A cysteine in the loop between a helix and a β-strand marks this site on the target, a protein of the GroES chaperonin family.

Target sequence: MTKTTPQVVIKAIEDAIRLLNITKCQFKVISPTGDEFGALEVAPKKKKRHVTNRAYGELSAHYDKHIDYSAAPGDCVRIPLGKYTGHEIRAGACSKLSTLWGKKTYKTVITDDEVQILRTA

Starting minibinder, 68 residues: SEEPEEDAVAEEDIRRNPLLARVFAALARLYRAVAARGLPERLRITVSSPRIRRIVRYARRLVEREQQ

Folding the sequences together gives this model.
Amino acid sequence: MTKTTPQVVIKAIEDAIRLLNITKCQFKVISPTGDEFGALEVAPKKKKRHVTNRAYGELSAHYDKHIDYSAAPGDCVRIPLGKYTGHEIRAGACSKLSTLWGKKTYKTVITDDEVQILRTA
Amino acid sequence: SEEPEEDAVAEEDIRRNPLLARVFAALARLYRAVAARGLPERLRITVSSPRIRRIVRYARRLVEREQQ
Repeated sequence: MTKTTPQVVIKAIEDAIRLLNITKCQFKVISPTGDEFGALEVAPKKKKRHVTNRAYGELSAHYDKHIDYSAAPGDCVRIPLGKYTGHEIRAGACSKLSTLWGKKTYKTVITDDEVQILRTA
Repeated sequence: SEEPEEDAVAEEDIRRNPLLARVFAALARLYRAVAARGLPERLRITVSSPRIRRIVRYARRLVEREQQ
């Protein structure tokens, strides 16, 4: 008997893991041959924010060059992630946009490679 | 036993939530793939969310019934 997990089973595990990651659930998968995937975290080591003292100056320069601040309702602004996370780009940009456009005038979506901002009012 | 009640909750969650329906479908495909290859030992999936855990158990039980 082979000692390897069949490719079809590996593919199915990978598909399930991808979806479990989207649910933000911690998980562990152990295959019938004993291979382990994922981790059921005992605890995160420490709380850990995105970690750079210089991020705010560099961060705002990054999104400022991609945002058209004159965008009209209906327009979509797209900001590539680059070396930043979607969360930090969104946090910085939204603070500025709420000041410029007003609260509740836009919606945001974070994708794998962009922060997308749709101006709605 | 609490299995029928858990299954009913999982069925409701799957019906109302397309992401959970996709999670369920992927898990069912996984359990079927294991069963089809004659791997009699259980695949083990441990999750931190009770909601997702119910869906994992539902998928496993469904596929086990299919094998009967």

The binder's second helix lies along the target's helix, its strand pairs with the target's strand, and its Val47 and Ile52 meet target Cys25. All structures and changes in binding described here are predictions, not measurements. Every mutation is in the binder, and each mutant is compared with the parent sequence, the best design up to that point.

## Mutant 1: positions 43 and 45

The pair p.Leu43Lys and p.Ile45Leu is predicted to be strongly deleterious. In the parent sequence, loop residue Leu43 grazes the target from Val29 to Pro32, and strand residue Ile45 rests on target Val29. The mutant cannot be placed reliably, so its contacts offer no explanation.

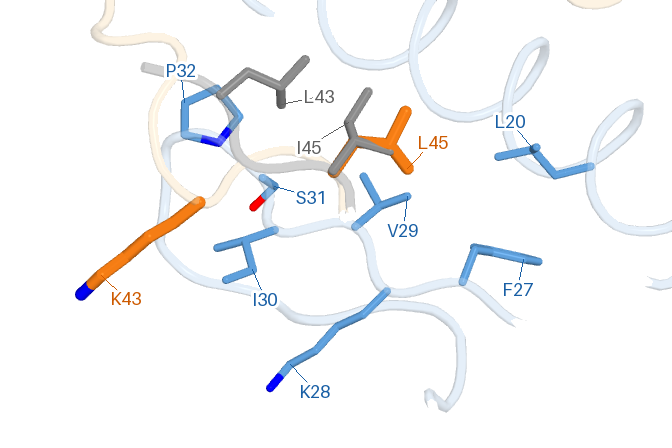
Mutations p.Leu43Lys and p.Ile45Leu near target Val29 to Pro32, with old side chains gray, new ones orange and target residues blue. These views use one predicted model apiece and draw its polar contacts as dashes; the text follows the consensus of the predictions, so the two can differ.

## Mutant 2: position 44

The strand mutation p.Arg44Lys is predicted to be neutral. Lysine keeps the main-chain hydrogen bond to target Ile30, which needs no particular side chain, and also leans against that residue.

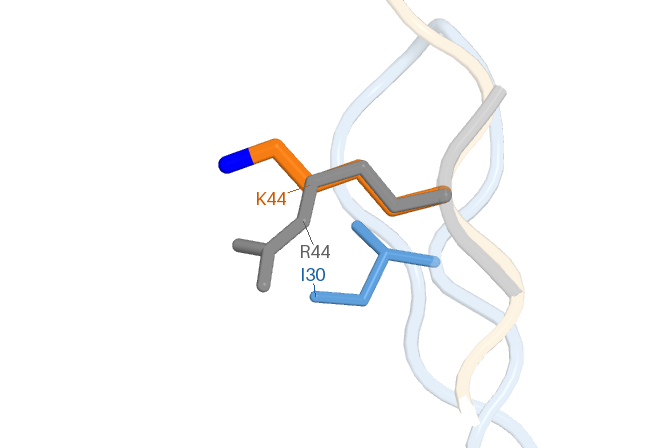
Mutation p.Arg44Lys beside target Ile30.

## Mutant 3: position 22

In the second helix, p.Arg22Tyr is expected to make little difference. Both side chains touch target Leu19. Tyrosine removes a positive charge near target Arg18, so that repulsion probably costs little.

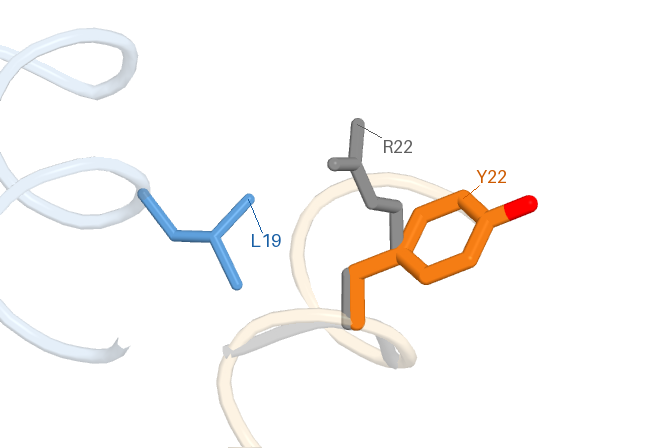
Mutation p.Arg22Tyr beside target Leu19.

## Mutant 4: position 37

Later in that helix, p.Arg37Gln is predicted to leave binding much as it was. The shorter glutamine keeps target Pro6 but loses target Val8, apparently a dispensable contact.

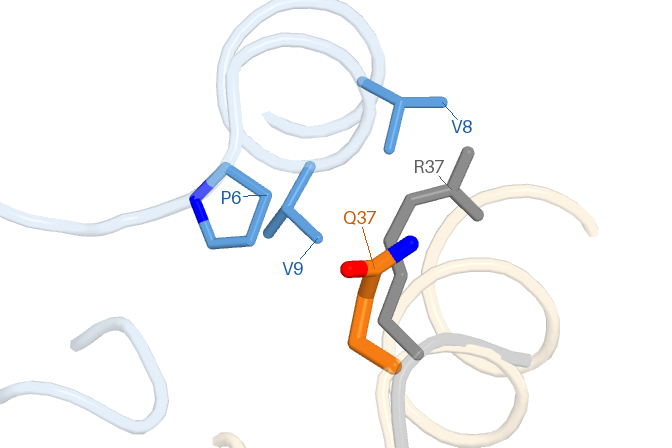
Mutation p.Arg37Gln near target Pro6, Val8 and Val9.

## Mutant 5: position 46

The strand mutation p.Thr46Tyr is predicted to stabilize the complex. The main-chain hydrogen bond to target Lys28 persists, while the ring reaches target Ile30 and binder Leu43 settles against target Pro32. Covering nonpolar surface across the paired strands plausibly explains the gain. Tyr46 joins the parent sequence.

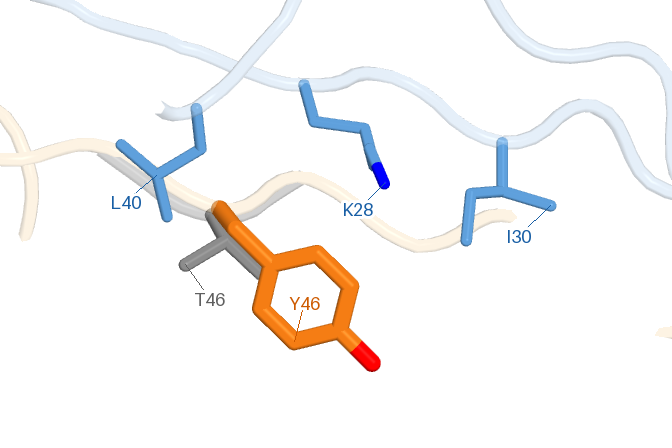
Mutation p.Thr46Tyr with target Lys28, Ile30 and Leu40.

## Mutant 6: position 44

With Tyr46 in place, p.Arg44Lys is expected neither to help nor to hurt. Arginine and lysine both lie against target Ile30 and bond to its backbone. Binder Ser49 slips off target Cys25 at no evident cost.

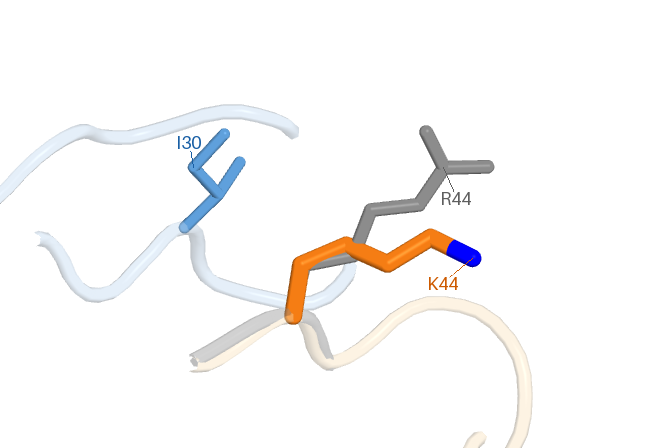
Mutation p.Arg44Lys next to target Ile30.

## Mutant 7: positions 30 and 43

Together, p.Leu30Phe and p.Leu43Met are expected to hurt severely. On the helix, phenylalanine keeps target Ile13 but trades target Ala12 for Val9; in the loop, methionine adds target Ser31 to Pro32. The binder's strand gains target Phe27, but its Val47 and Ser49 leave target Cys25, and its Val34 leaves target Pro32. The bulky ring may shift the whole binder, though neither mutation can be blamed separately.

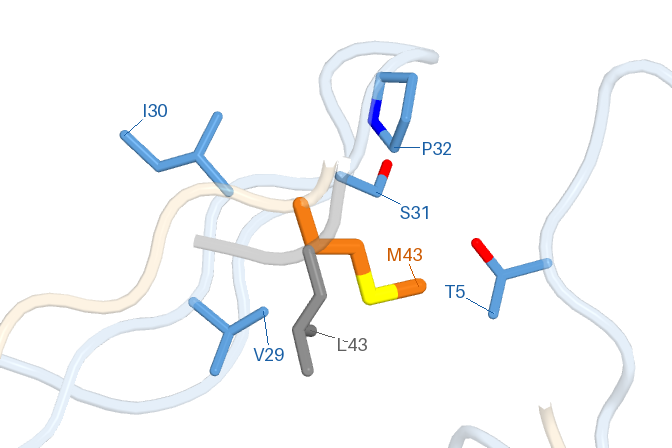
Mutation p.Leu43Met near target Val29 to Pro32.

## Mutant 8: positions 19 and 23

Combining p.Leu19His with p.Val23Trp is predicted to destabilize the complex greatly. Binder Leu19 normally meets target Ile22 and Thr23, and binder Val23 meets target Leu19. No dependable arrangement emerges for the mutant. A polar ring and a very large one may fit poorly between the helices.

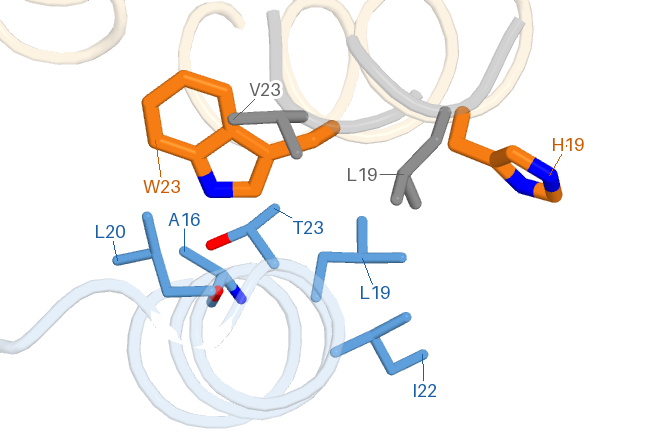
Mutations p.Leu19His and p.Val23Trp, overlaid on the earlier pose near target Leu19, Leu20, Ile22 and Thr23.

## Mutant 9: positions 23 and 41

The mutations p.Val23Glu and p.Glu41Asp are predicted to be deleterious. Glutamate retains target Leu19, reaches target Leu20 and hydrogen-bonds to its backbone, while binder Leu43 loses target Pro32. Loop position 41 makes no lasting contact either way, so the likelier cost is a carboxylate placed among leucines.

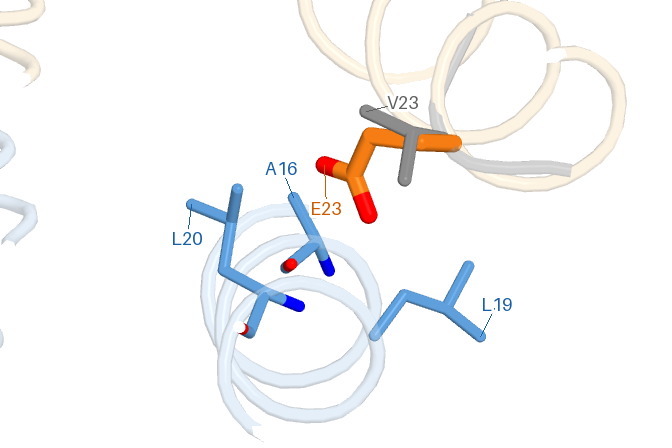
Mutation p.Val23Glu with target Ala16, Leu19 and Leu20.

## Mutant 10: positions 22, 37 and 45

The set p.Arg22Lys, p.Arg37Lys and p.Ile45Leu is expected to hurt. Lys22 still touches target Leu19, Leu45 still touches target Val29, and Lys37 keeps target Pro6 but not Val8. Binder Ala33 gains target Val9 as binder Leu43 loses target Pro32. Since positions 22 and 37 tolerate other substitutions, suspicion falls on Leu45, which lacks the β-branching that suits a strand.

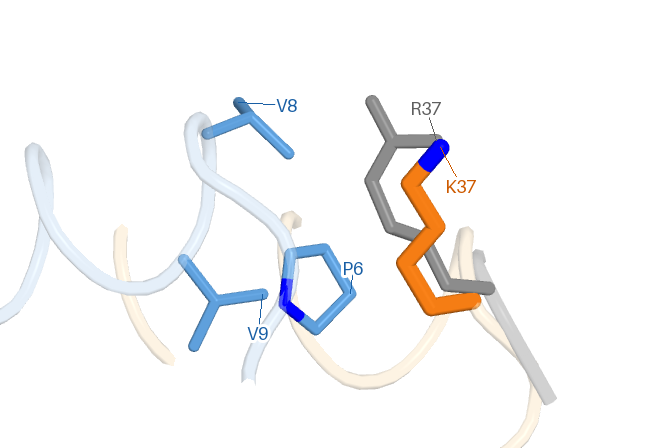
Mutation p.Arg37Lys near target Pro6, Val8 and Val9.

## Mutant 11: positions 4 and 39

Pairing p.Pro4Glu with p.Leu39Gln is predicted to be neutral. Position 4, in the first helix, has no stable contact. In the loop, leucine covers target Pro6 and Pro32 whereas glutamine only brushes Pro32, suggesting that this packing matters little.

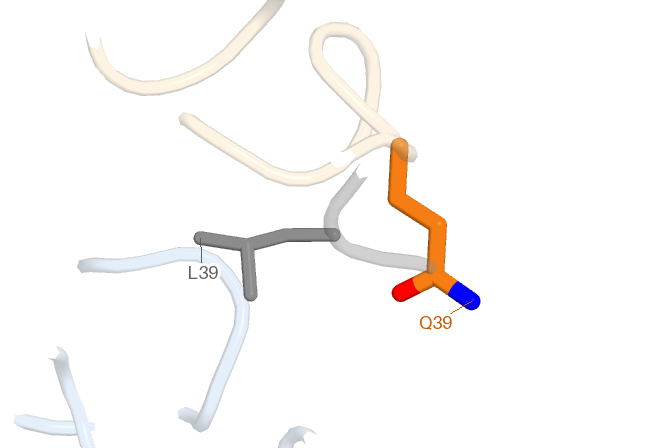
Mutation p.Leu39Gln, with no target residue near enough to draw.

## Mutant 12: position 43

On its own, p.Leu43Lys is predicted to destabilize the complex. Lysine gives up target Pro32 and scarcely reaches target Ile30. Binder Val34 loses target Val9 and Pro32, although binder Ala33 and Arg44 respectively pick them up. A charged side chain seems a poor substitute for leucine on this nonpolar surface.

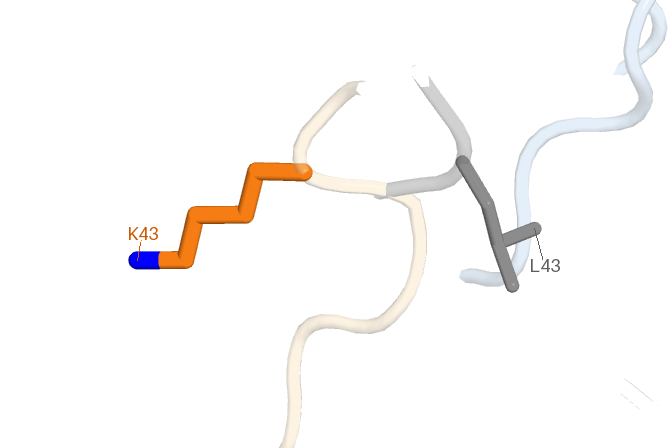
Mutation p.Leu43Lys, with no target residue within drawing range.

## Mutant 13: position 41

The charge reversal p.Glu41Lys is expected to have no appreciable effect. Neither side chain engages the target consistently, which fits an exposed loop position.

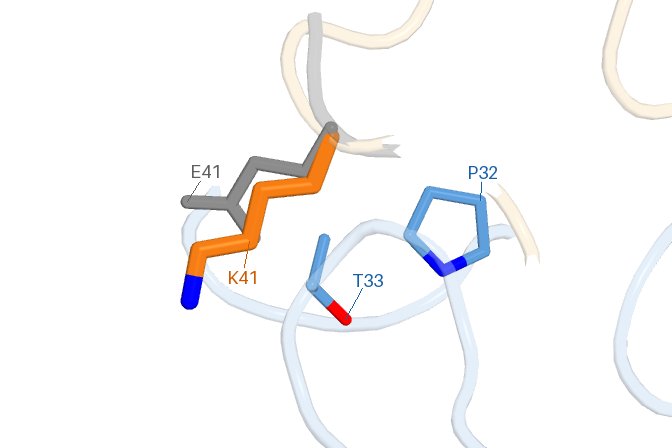
Mutation p.Glu41Lys near target Pro32 and Thr33.

## Mutant 14: positions 9 and 40

Jointly, p.Val9Ile in the first helix and p.Pro40Phe in the loop are predicted to be beneficial. Neither position holds a contact before or after, while binder Val34 and Leu43 lose target Pro32 and binder Ser49 loses target Cys25. The contacts do not explain the gain. Both mutations enter the parent sequence.

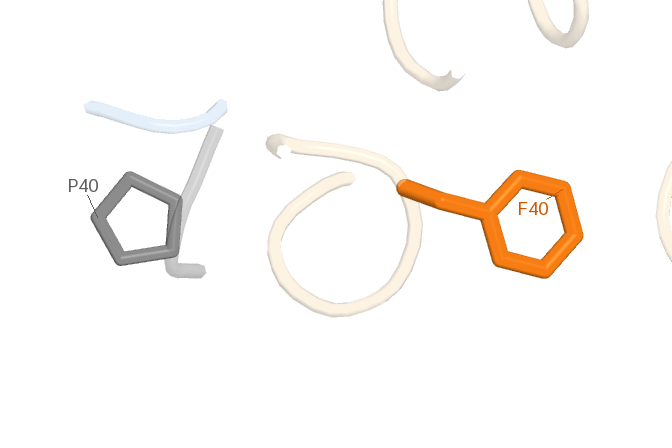
Mutation p.Pro40Phe, with no target residue close enough to show.

## Mutant 15: positions 5, 30 and 39

The combination of p.Glu5Arg, p.Leu30Ala and p.Leu39Gln is expected to help. Position 5 stays clear of the target, Ala30 retains target Ala12 and Ile13, and Gln39 keeps target Pro32 but not Pro6. Binder Ala36 now touches target Thr4, binder Arg37 hydrogen-bonds to the backbone of that threonine, and binder Val34 regains target Pro32. Contacts with target Val8, Val9 and Thr23 are shed. A smaller residue at 30 may let the helix reseat, but the credit is shared, and all three mutations are kept.

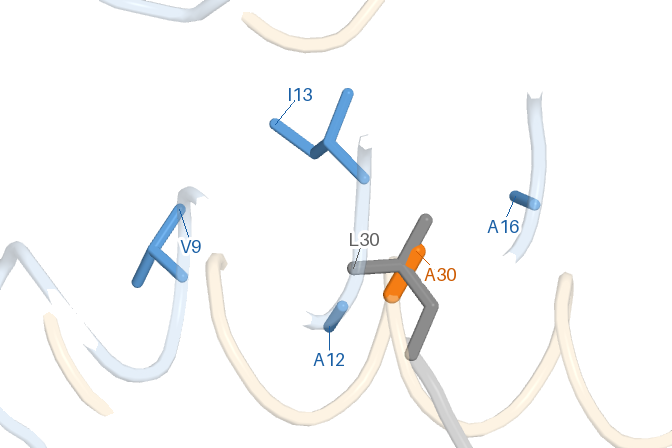
Mutation p.Leu30Ala facing target Val9, Ala12, Ile13 and Ala16.

## Mutant 16: positions 27 and 44

The pair p.Leu27Phe and p.Arg44Asp is predicted to be neutral. Where leucine only skims target Ala16 from the helix, phenylalanine presses on it and on target Leu20. Aspartate preserves the backbone bond to target Ile30 despite its opposite charge. Binder Tyr46 and Val47 gain contacts while binder Val23 and Ala30 lose some, perhaps an even exchange.

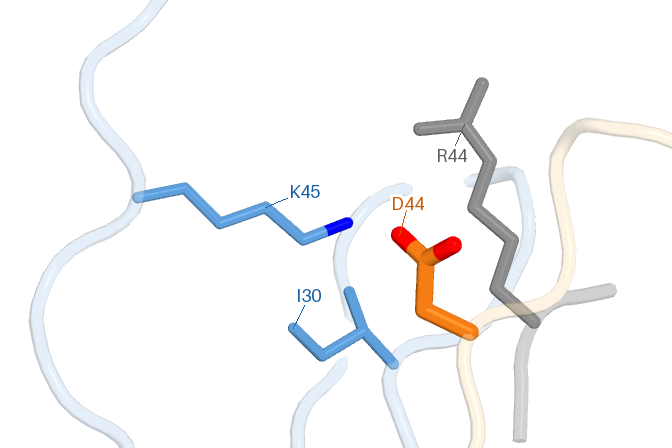
Mutation p.Arg44Asp with target Ile30 and Lys45.

## Mutant 17: positions 44 and 52

Introducing p.Arg44Lys with p.Ile52Val is expected to change little. Lysine again maintains the strand pairing at target Ile30. In the third helix, the smaller valine still reaches target Thr23 and Cys25, and binder Ser49 returns to that cysteine.

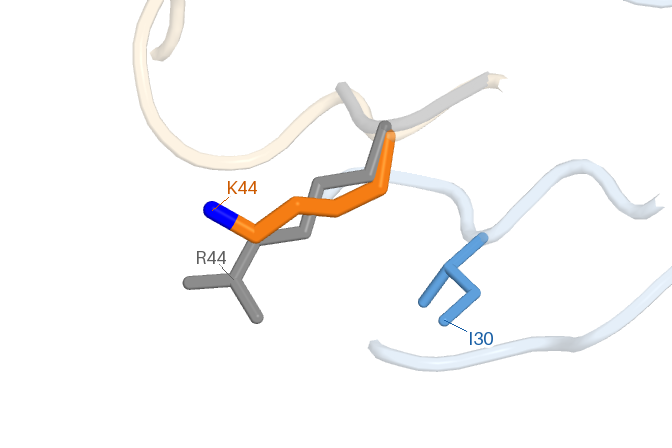
Mutation p.Arg44Lys alongside target Ile30.

## Mutant 18: positions 29 and 43

The mutations p.Arg29Tyr and p.Leu43Ala are predicted to be highly deleterious. On the helix, tyrosine firms up a faint contact with target Ala12. Leu43 reaches target Ile13 in this parent sequence, but alanine touches target Pro32 instead, and binder Ala30 also loses target Ile13. Uncovering that isoleucine is a plausible cause, though the tyrosine may contribute.

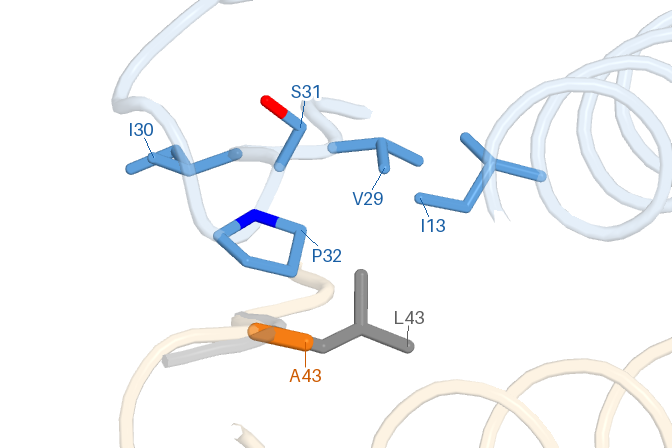
Mutation p.Leu43Ala with target Ile13 and Val29 to Pro32.

## Mutant 19: position 49

The loop mutation p.Ser49Ile is predicted neither to stabilize nor to destabilize the complex. Isoleucine makes fuller contact with target Cys25 than serine does, but binder Ile52 loses it, so one contact appears simply to replace another.

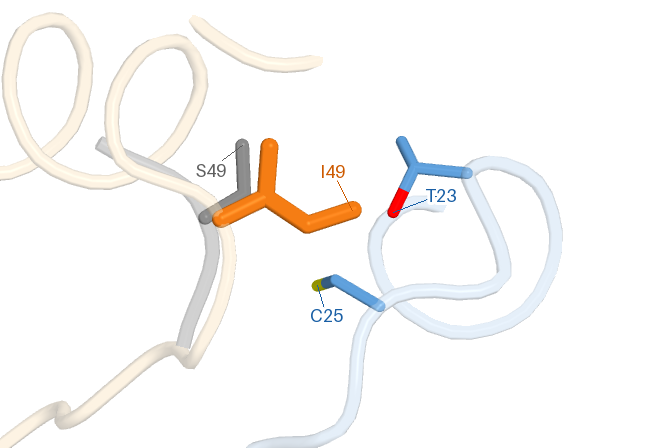
Mutation p.Ser49Ile near target Thr23 and Cys25.

## The resulting design

The best design is mutant 15, which carries p.Glu5Arg, p.Val9Ile, p.Leu30Ala, p.Leu39Gln, p.Pro40Phe and p.Thr46Tyr. It is predicted to bind far better than the starting design, with a confidently modelled interface.

Final sequence: SEEPREDAIAEEDIRRNPLLARVFAALARAYRAVAARGQFERLRIYVSSPRIRRIVRYARRLVEREQQ

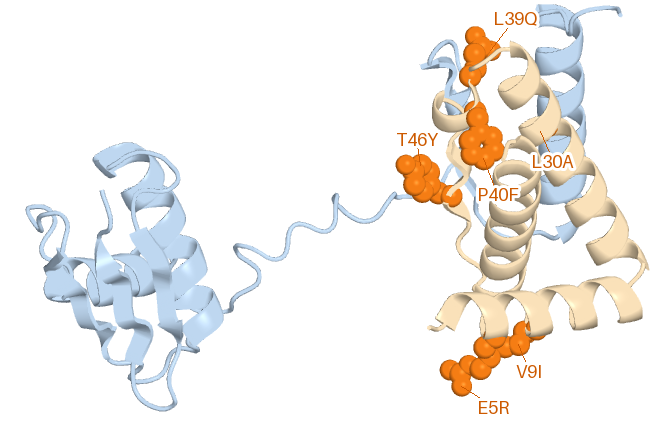
The final complex, with the target pale blue, the binder pale orange and side chains that differ from the start as orange spheres.

## What the target wants

The predictions favor a strand whose main chain pairs with target Gln26, Lys28 and Ile30 through binder positions 48, 46 and 44. Position 44 accepts either charge. Tyrosine is preferred to threonine at 46, although its packing on target Ile30 does not persist in the final model. Branched nonpolar residues at binder positions 45, 47 and 52 cover target Val29, Cys25 and Thr23.

Along the target's helix, the favored binder residues are aliphatic: Leu19 against target Ile22, Val23 against target Leu19, and small alanines at 26 and 30 against target Ala16, Ala12 and Ile13. Binder Arg37 reaches target Thr4, and binder Leu43 covers target Ile13. Every mutant replacing that leucine is predicted to bind worse, though only lysine is tested alone.

The predictions argue against charge at 43 and, less directly because these mutations come in combinations, against alanine or methionine at 43, charge or bulk at 23, histidine at 19, phenylalanine at 30 and leucine at 45. Positions 22, 41 and 49 appear permissive, and an added contact does not by itself improve predicted binding.